# Designing a minibinder against the Spo0A C-terminal domain

A lone phenylalanine sits among the largely polar side chains on the helices of this site, with two tyrosines on a neighboring loop. The target is the sporulation initiation factor Spo0A C-terminal domain-containing protein from Oscillospiraceae.

Target sequence: MEIQIILRRLGVCTTYKGYKALVLAITLALEDENRLNSITREIYNEVAHQLDSTPSAIEKNLRTVVQRAWRMNPKDLEKMAGYKLEYMPSVSEFLDILFNYIQRSRLHRKK

Starting binder, 63 residues: MTREEARRLFEESPQAIHRHKKEFVELVARIRGLGDDPDKAASLLRRAQRQGPEGVLALLDAQ

Co-folded model of the target and the binder:
């Protein structure tokens, strides 16, 4: 599965707090990219509902995943972004990076 | 924020879009006449970002 492979490459394994929340967040964005325009309203609330949590807890869990990815594999994250990362991305930017990377991969993945 | 200011911020650091997301979206809405549909402006900016830095610069240079 694309998302799981990408997260493994970034050093984020299935046991990390926030892994499930992140997979769901990316899945929601892939269903409707406009959700990325207002991630608290469109993503955090829905992920929190599905995981029986709160939007604040979801944001914190996702931030922890971003911190891990940035610390463990910053060059791979930068490569996925396609531009220099001068500092740790926000959760919003991290979601944008992964979403765009997946969409670019899908556009080139024919045959 | 002016078009010229946004261009300078982005050229210095592509991550500026994420620090100043609302300002960049509002600018795109202005230069493309999308003030009554800010989600469309945000989507246009996101599509430009997908093409990399060159896509964003082209969007900012439109008109």
């Amino acid at each position: 599965m694309e998302i799981q492979i990408i997260l493994r490459r970034l050093g984020v394994c299935t046991t990390y707090k926030g892994y499930k929340a992140l997979v769901l967040a990316i899945t929601l964005a892939l269903e409707d990219e406009n959700r990325l325009n207002s991630i608290t309203r469109e993503i955090y609330n829905e992920v929190a509902h599905q995981l029986d949590s709160t939007p604040s807890a979801i944001e914190k869990n996702l931030r922890t995943v971003v911190q891990r990815a940035w610390r463990m594999n910053p060059k791979d994250l930068e490569k996925m972004a396609g531009y220099k990362l001068e500092y740790m991305p926000s959760v919003s930017e991290f979601l944008d990076i992964l979403f765009n990377y997946i969409q670019r991969s899908r556009l080139h993945r024919k045959k | 924020m002016t078009r010229e200011e946004a261009r300078r911020l982005f050229e210095e650091s592509p991550q500026a879009i994420h620090r100043h997301k609302k300002e960049f979206v509002e600018l795109v809405a202005r230069i493309r006449g999308l003030g009554d549909d800010p989600d469309k402006a945000a989507s246009l900016l996101r599509r430009a970002q997908r093409q990399g830095p060159e896509g964003v610069l082209a969007l900012l240079d439109a008109q």

Every structure and binding outcome here is a computed prediction, not a measurement. Each trial makes its swaps in the baseline, the best binder so far.

Trial 1. Do p.Gln15Phe and p.Ala42His affect binding? Binder Gln15, on helix 2, hydrogen-bonds to target Glu93 and the backbone of Glu86 and Tyr87; Ala42, on helix 4, grazes target Asn37. Result: They seem to: predicted binding weakens. The model cannot place this variant reliably. Phenylalanine cannot make glutamine's hydrogen bonds, but either swap could be responsible.

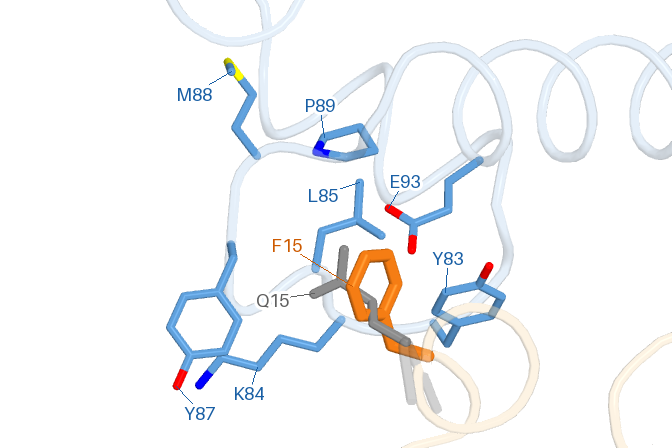
The p.Gln15Phe swap, old side chain gray and new orange, with target residues including Leu85, Tyr87 and Glu93 in blue. In every panel, a dashed line is a polar contact in that particular model; the text follows the consensus of the predictions, so the two can differ.

Trial 2. How would you describe the impact of p.Arg19Val with p.Ser43Arg? Binder Arg19, on helix 2, hydrogen-bonds to target Tyr87, and Ser43, on helix 4, to target Asn34. Result: Positive, the model predicts, and both enter the baseline. Val19 only brushes Tyr87, Arg43 keeps the Asn34 bond and rests against target Glu33, and binder Arg50 reaches target Gln103. A positive charge near Glu33 may help, though neither swap is tested alone.

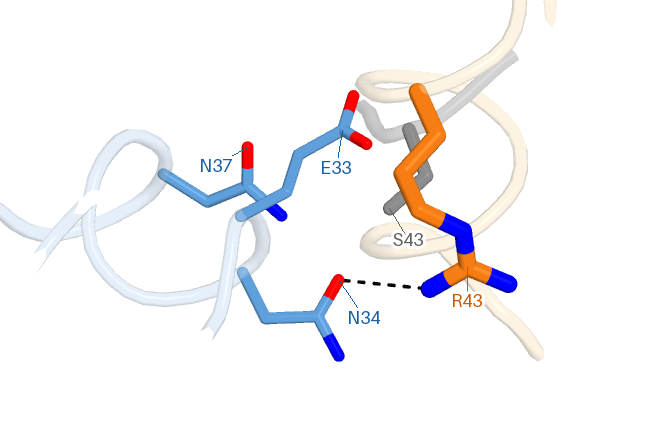
The p.Ser43Arg swap with target Glu33, Asn34 and Asn37.

Trial 3. Say we introduce p.Arg46Ala: gain, loss, or no real change? Binder Arg46, on helix 4, forms salt bridges with target Glu33 and Asp96, hydrogen-bonds to Asn37, and lies against Leu36 and Phe99. Result: A large predicted loss. No dependable pose emerges, plausibly because a methyl group can neither span these residues nor pair with their charges.

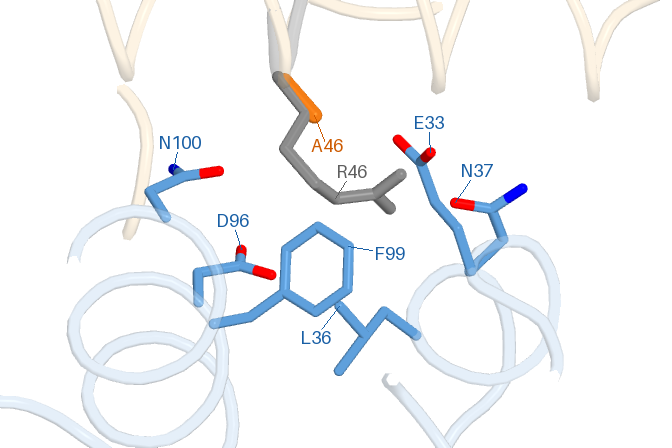
The p.Arg46Ala variant overlaid on the baseline pose, with target Glu33, Asp96 and Phe99.

Trial 4. Does p.Arg46Lys affect binding? The binder's arginine links target Glu33, Asn37 and Asp96. Result: It seems to: predicted binding weakens sharply. The binder's placement becomes uncertain. Charge alone appears insufficient, since lysine is also positive but lacks the broad guanidinium group that donates hydrogen bonds in several directions.

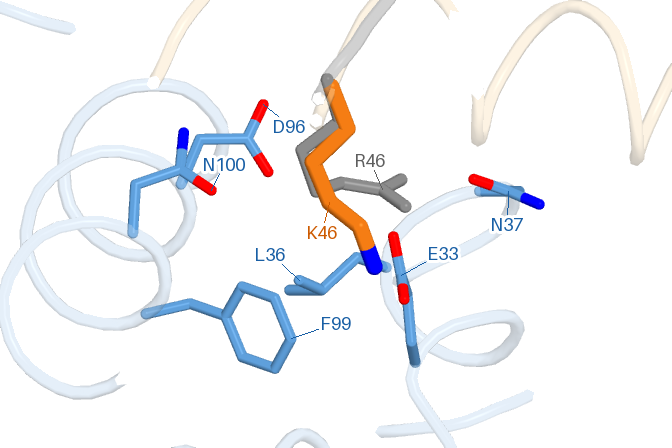
The p.Arg46Lys variant overlaid on the baseline pose, with target Glu33, Asn37 and Asp96.

Trial 5. What is the impact of p.Ser13Asn with p.Arg46Asp? Binder Ser13, in a loop, skims target Glu86 and Tyr87, while Arg46 pairs with target Glu33 and Asp96. Result: Strongly negative, by prediction. The model finds no convincing arrangement. Aspartate would probably repel both acids, though the effect of Asn13 cannot be separated out.

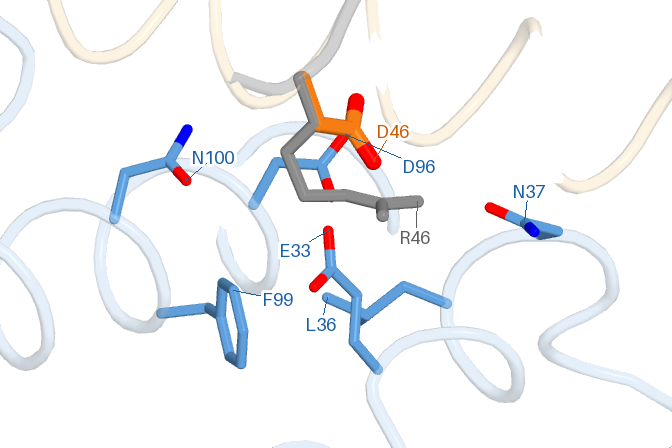
The p.Arg46Asp swap overlaid on the baseline pose, with target Glu33 and Asp96.

Trial 6. Say we make p.Arg43Tyr: gain, loss, or no real change? Binder Arg43 rests on target Glu33 and hydrogen-bonds to Asn34. Result: A large computed loss. Its contacts cannot be read reliably, but a rigid, neutral ring may suit this acidic patch less than a flexible, positive side chain.

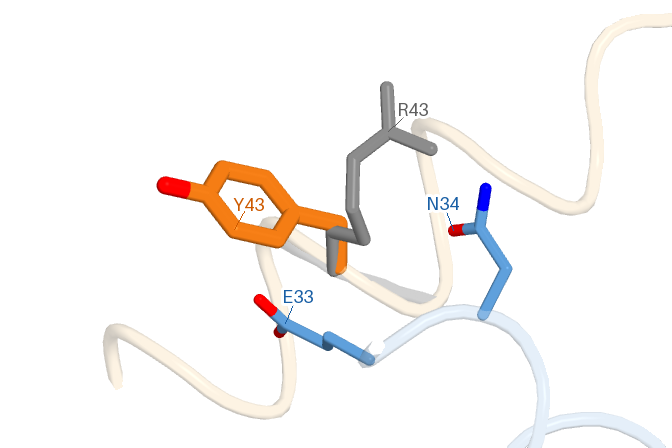
The p.Arg43Tyr variant overlaid on the baseline pose, with target Glu33 and Asn34.

Trial 7. Does p.Arg46Val alter binding? Besides its polar bonds, binder Arg46 touches the target's hydrophobic Leu36 and Phe99. Result: Apparently so: modeled binding is far weaker. No trustworthy pose is found. Valine is hydrophobic, but it offers no polar bonds and is probably too short to replace that packing.

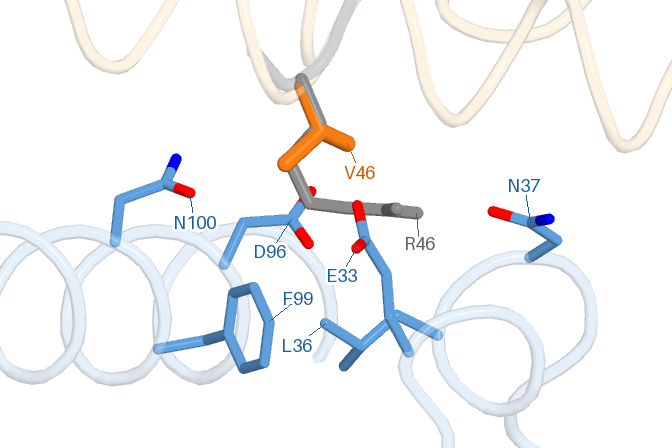
The p.Arg46Val variant overlaid on the baseline pose, with target Leu36 and Phe99.

Trial 8. How would you describe the impact of p.Asp39Glu? Binder Asp39, on helix 4, touches target Asn34 and hydrogen-bonds to Asn37. Result: Most likely negative, as modeled. The geometry is uncertain. With charge unchanged, the extra methylene may carry the carboxylate past its partner.

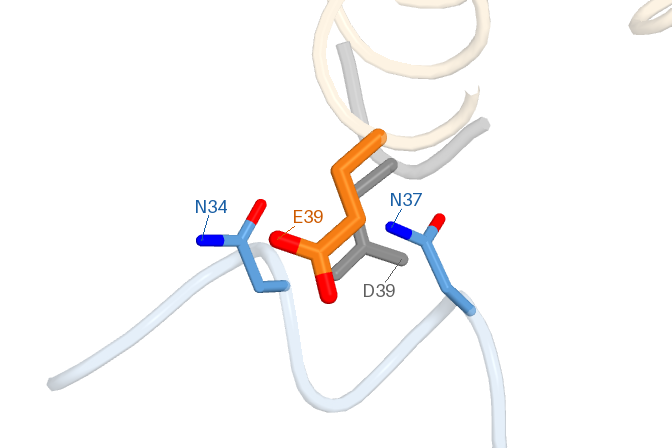
The p.Asp39Glu swap with target Asn34 and Asn37.

Trial 9. Suppose we make p.His18Ile: gain, loss, or no real change? Binder His18, on helix 2, hydrogen-bonds to target Tyr83 and lies against Glu93 and Asp96. Result: A large predicted loss. The model settles on no clear pose. Branched isoleucine may fit poorly where a flat ring lay.

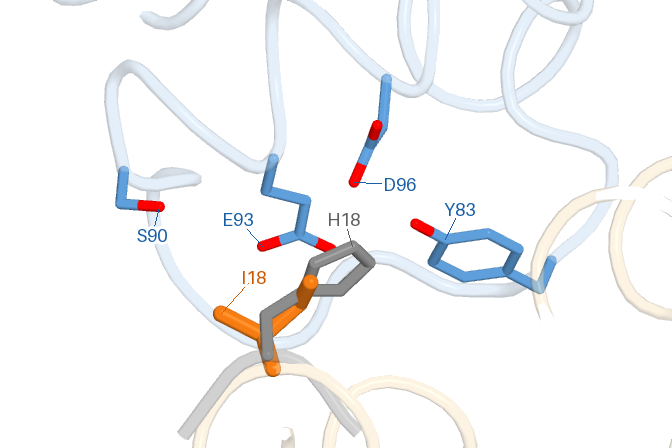
The p.His18Ile swap with target Tyr83, Glu93 and Asp96.

Trial 10. Do p.Gln15Tyr and p.Asp39Ser affect binding? Binder Gln15 bonds to the target's loop backbone and Glu93, and Asp39 to target Asn37. Result: They seem to: predicted binding falls steeply. The complex cannot be modeled with confidence. Tyrosine may be too bulky and serine too short to keep those bonds, but their separate effects are unknown.

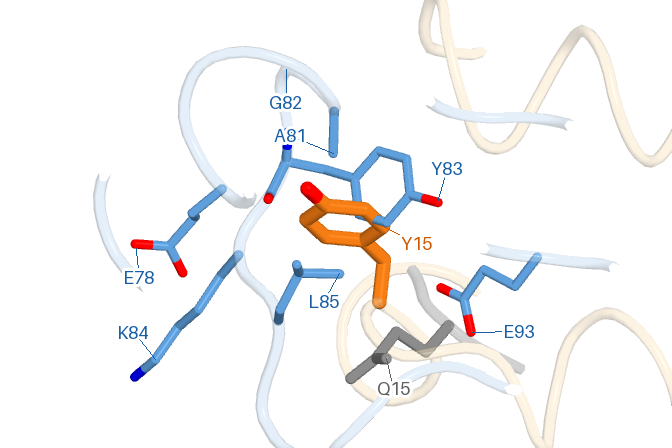
The p.Gln15Tyr swap overlaid on the baseline pose, with target Tyr83, Leu85 and Glu93.

Trial 11. What impact would you expect from p.His18Phe? The binder's histidine ring lies on target Glu93 and Asp96 and bonds to Tyr83. Result: Strongly positive, by prediction, and the swap joins the baseline. Phe18 keeps the packing without the hydrogen bond. Binder Arg46 gains a backbone hydrogen bond to target Asn100, Arg47 a salt bridge to target Glu33, and Gln49 contact with target Tyr83, while binder Lys21 loses its salt bridge to Asp96. Given isoleucine's result, a flat ring seems to matter more than hydrophobicity alone, and this larger one may seat the binder better.

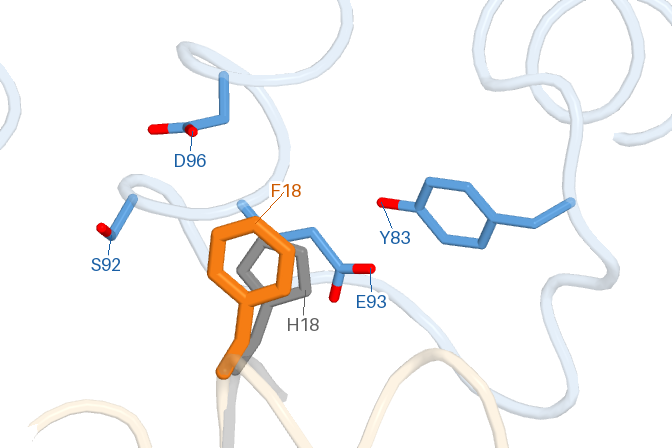
The p.His18Phe swap with target Tyr83, Glu93 and Asp96.

Trial 12. Say we introduce p.Val19Trp: gain, loss, or no real change? Binder Val19 only brushes target Tyr87. Result: A large modeled loss. There is no reliable pose to inspect, but the bulky indole may crowd the target's loop.

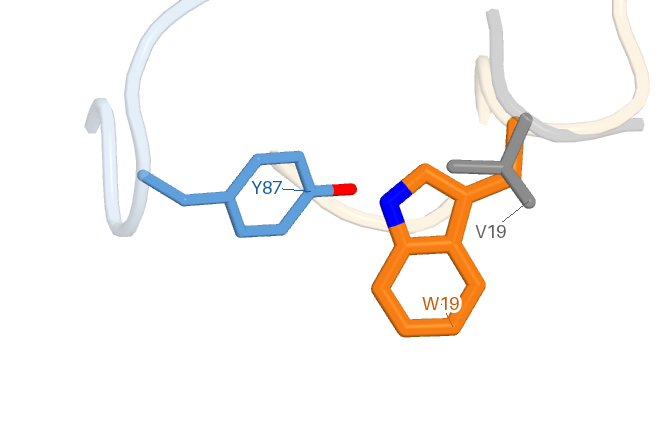
The p.Val19Trp variant overlaid on the baseline pose, with target Tyr87.

Trial 13. Does p.Ser13Asp affect binding? Binder Ser13 makes glancing contact with target Glu86 and Tyr87. Result: It doesn't appear to: predicted binding is about the same, so the baseline stands. Asp13 touches and hydrogen-bonds to Tyr87. The nearby charge of Glu86, or the cost of shedding water, may cancel that benefit.

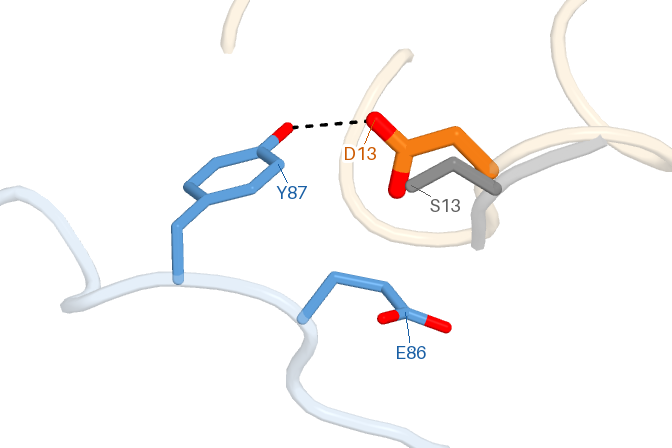
The p.Ser13Asp swap with target Glu86 and Tyr87.

Trial 14. How would you describe the impact of p.Gln49Leu? Binder Gln49, on helix 4, leans on target Tyr83. Result: Positive, the model predicts, and the swap is carried forward. Leu49 keeps that contact, and binder Pro53 now meets Tyr83 too. A nonpolar side chain probably covers the aromatic ring better than an amide does.

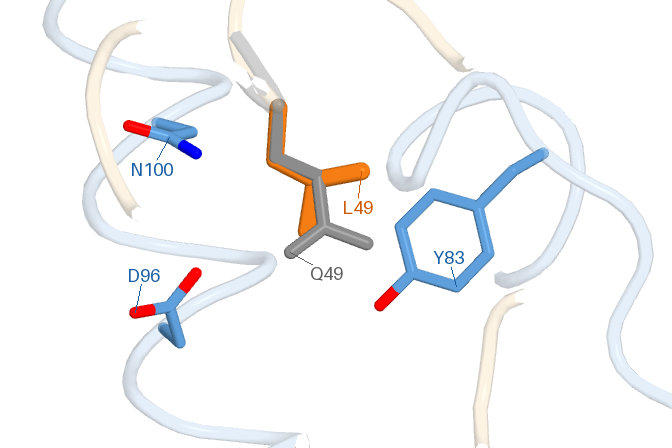
The p.Gln49Leu swap with target Tyr83, Asp96 and Asn100.

Trial 15. Suppose we make p.Arg50Met: gain, loss, or no real change? Binder Arg50, on helix 4, lies along target Asn100, Gln103 and Arg104, hydrogen-bonding to Asn100 and, through its backbone, to Arg104. Result: A predicted loss. Met50 keeps the packing but neither bond, and binder Arg46 loses its Asn100 bond and its packing against target Glu33. Length without a polar tip seems insufficient here.

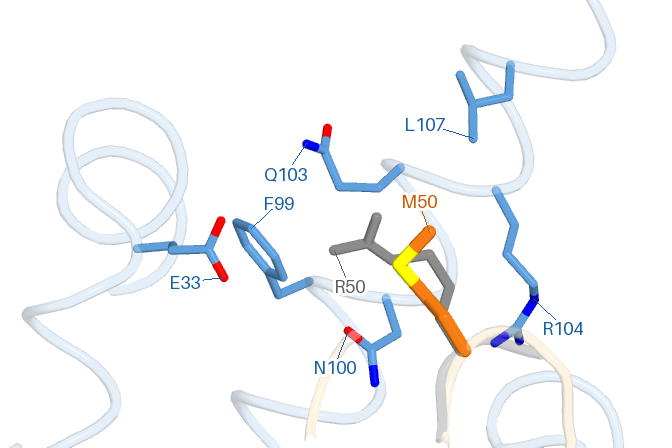
The p.Arg50Met swap with target Asn100, Gln103 and Arg104.

Trial 16. Do p.Gln15Lys and p.Val19Leu alter binding? Binder Gln15 bonds to target Glu93 and the backbone of Glu86 and Tyr87; Val19 now rests against Tyr87. Result: They seem to: computed binding weakens. Lys15 forms a salt bridge with Glu93 and keeps the Tyr87 bond, but loses the one to Glu86. Leu19 only grazes Tyr87, and binder Ser13 gains a bond to Glu86. An amide may match this loop better than a charge, though either swap could carry the cost.

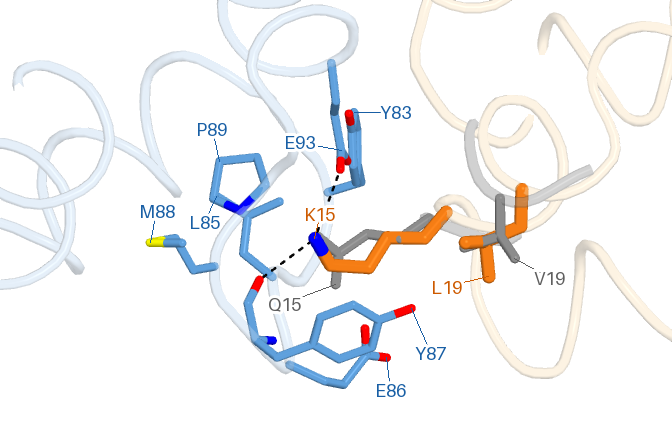
The p.Gln15Lys and p.Val19Leu swaps with target Glu86, Tyr87 and Glu93.

Trial 17. What is the impact of p.Glu12Leu with p.Ala42Gln? Binder Glu12, on helix 1, scarcely reaches target Glu86, and Ala42 sits against target Asn37. Result: Most likely negligible, as modeled, and neither is kept. Both new residues make the same contacts as before, suggesting tolerant positions at the rim.

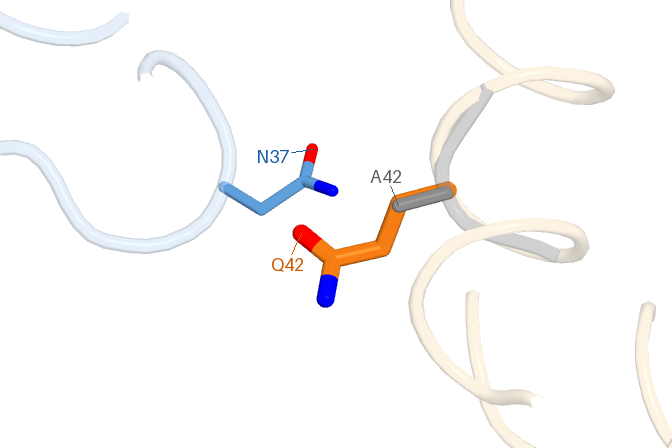
The p.Ala42Gln swap with target Asn37.

Trial 18. Say we make p.Gly52Thr: gain, loss, or no real change? Binder Gly52, in the loop before helix 5, lightly touches target Gly82. Result: A predicted loss. Thr52 holds no steady contact, binder Arg50 loses its bond to target Asn100, and binder Pro53 leaves target Tyr83. The turn may need glycine's backbone freedom to position its neighbors.

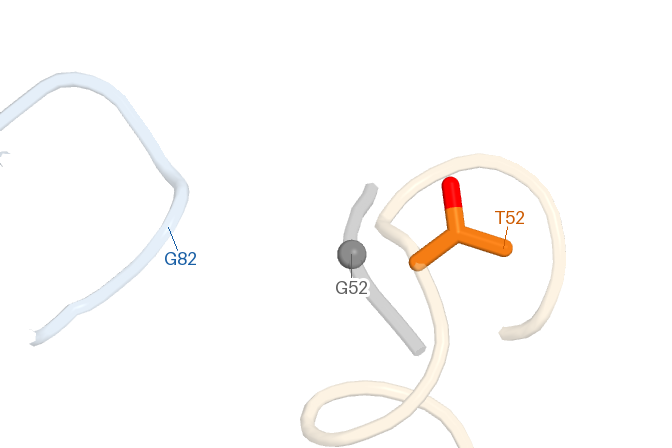
The p.Gly52Thr swap with target Gly82.

Trial 19. Does p.Glu12Ala affect binding? Binder Glu12 just skims target Glu86. Result: It doesn't appear to, by prediction, and the baseline stands. Ala12 remains marginal to the interface, which may explain the tolerance. Binder Arg46 loses its packing against target Glu33 without evident cost.

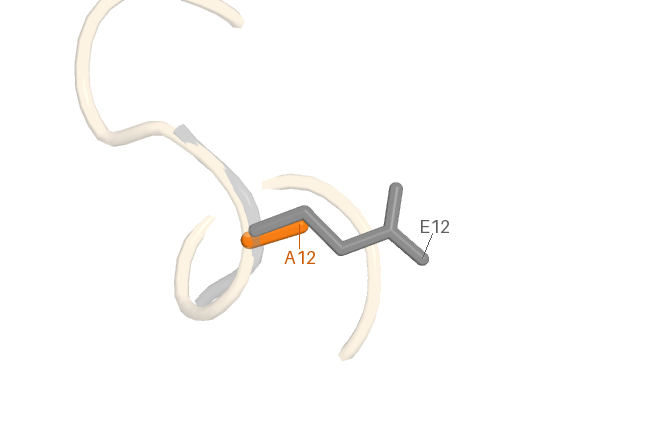
The p.Glu12Ala swap, with no target residue near enough to draw.

The best design comes from trial 14 and carries p.His18Phe, p.Arg19Val, p.Ser43Arg and p.Gln49Leu. It is predicted to bind far better than the start, with a confidently modeled interface.

Final binder: MTREEARRLFEESPQAIFVHKKEFVELVARIRGLGDDPDKAARLLRRALRQGPEGVLALLDAQ

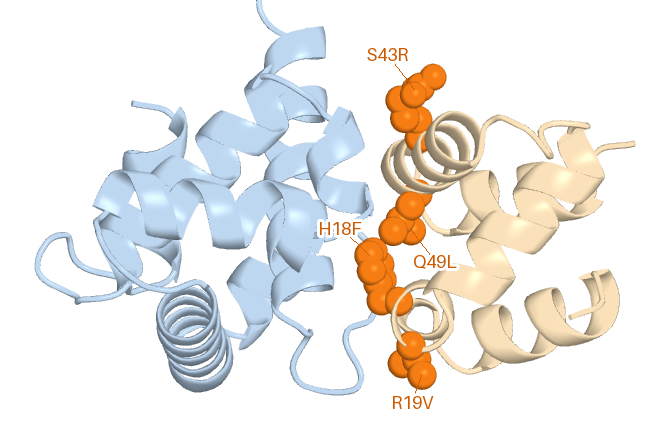
The whole final complex, target pale blue and binder pale orange, with side chains that differ from the start as orange spheres.

On binder helix 4, the predictions favor arginine at 46, bridging target Glu33 and Asp96 beside Phe99; every replacement tried, even lysine, fares far worse. Around it they favor arginine at 43 near target Glu33, a short acid at 39 for target Asn37, arginine at 50 for target Asn100, and leucine at 49 against target Tyr83, with glycine at 52 in the following turn.

On helix 2, they favor phenylalanine at 18 and, on the evidence of paired swaps, glutamine at 15 for the target's loop backbone and compact valine at 19. Binder positions 12, 13 and 42 appear to allow some variation. The predictions argue against isoleucine at 18, tryptophan at 19, tyrosine at 43, methionine at 50 and, less certainly, aromatic rings at 15.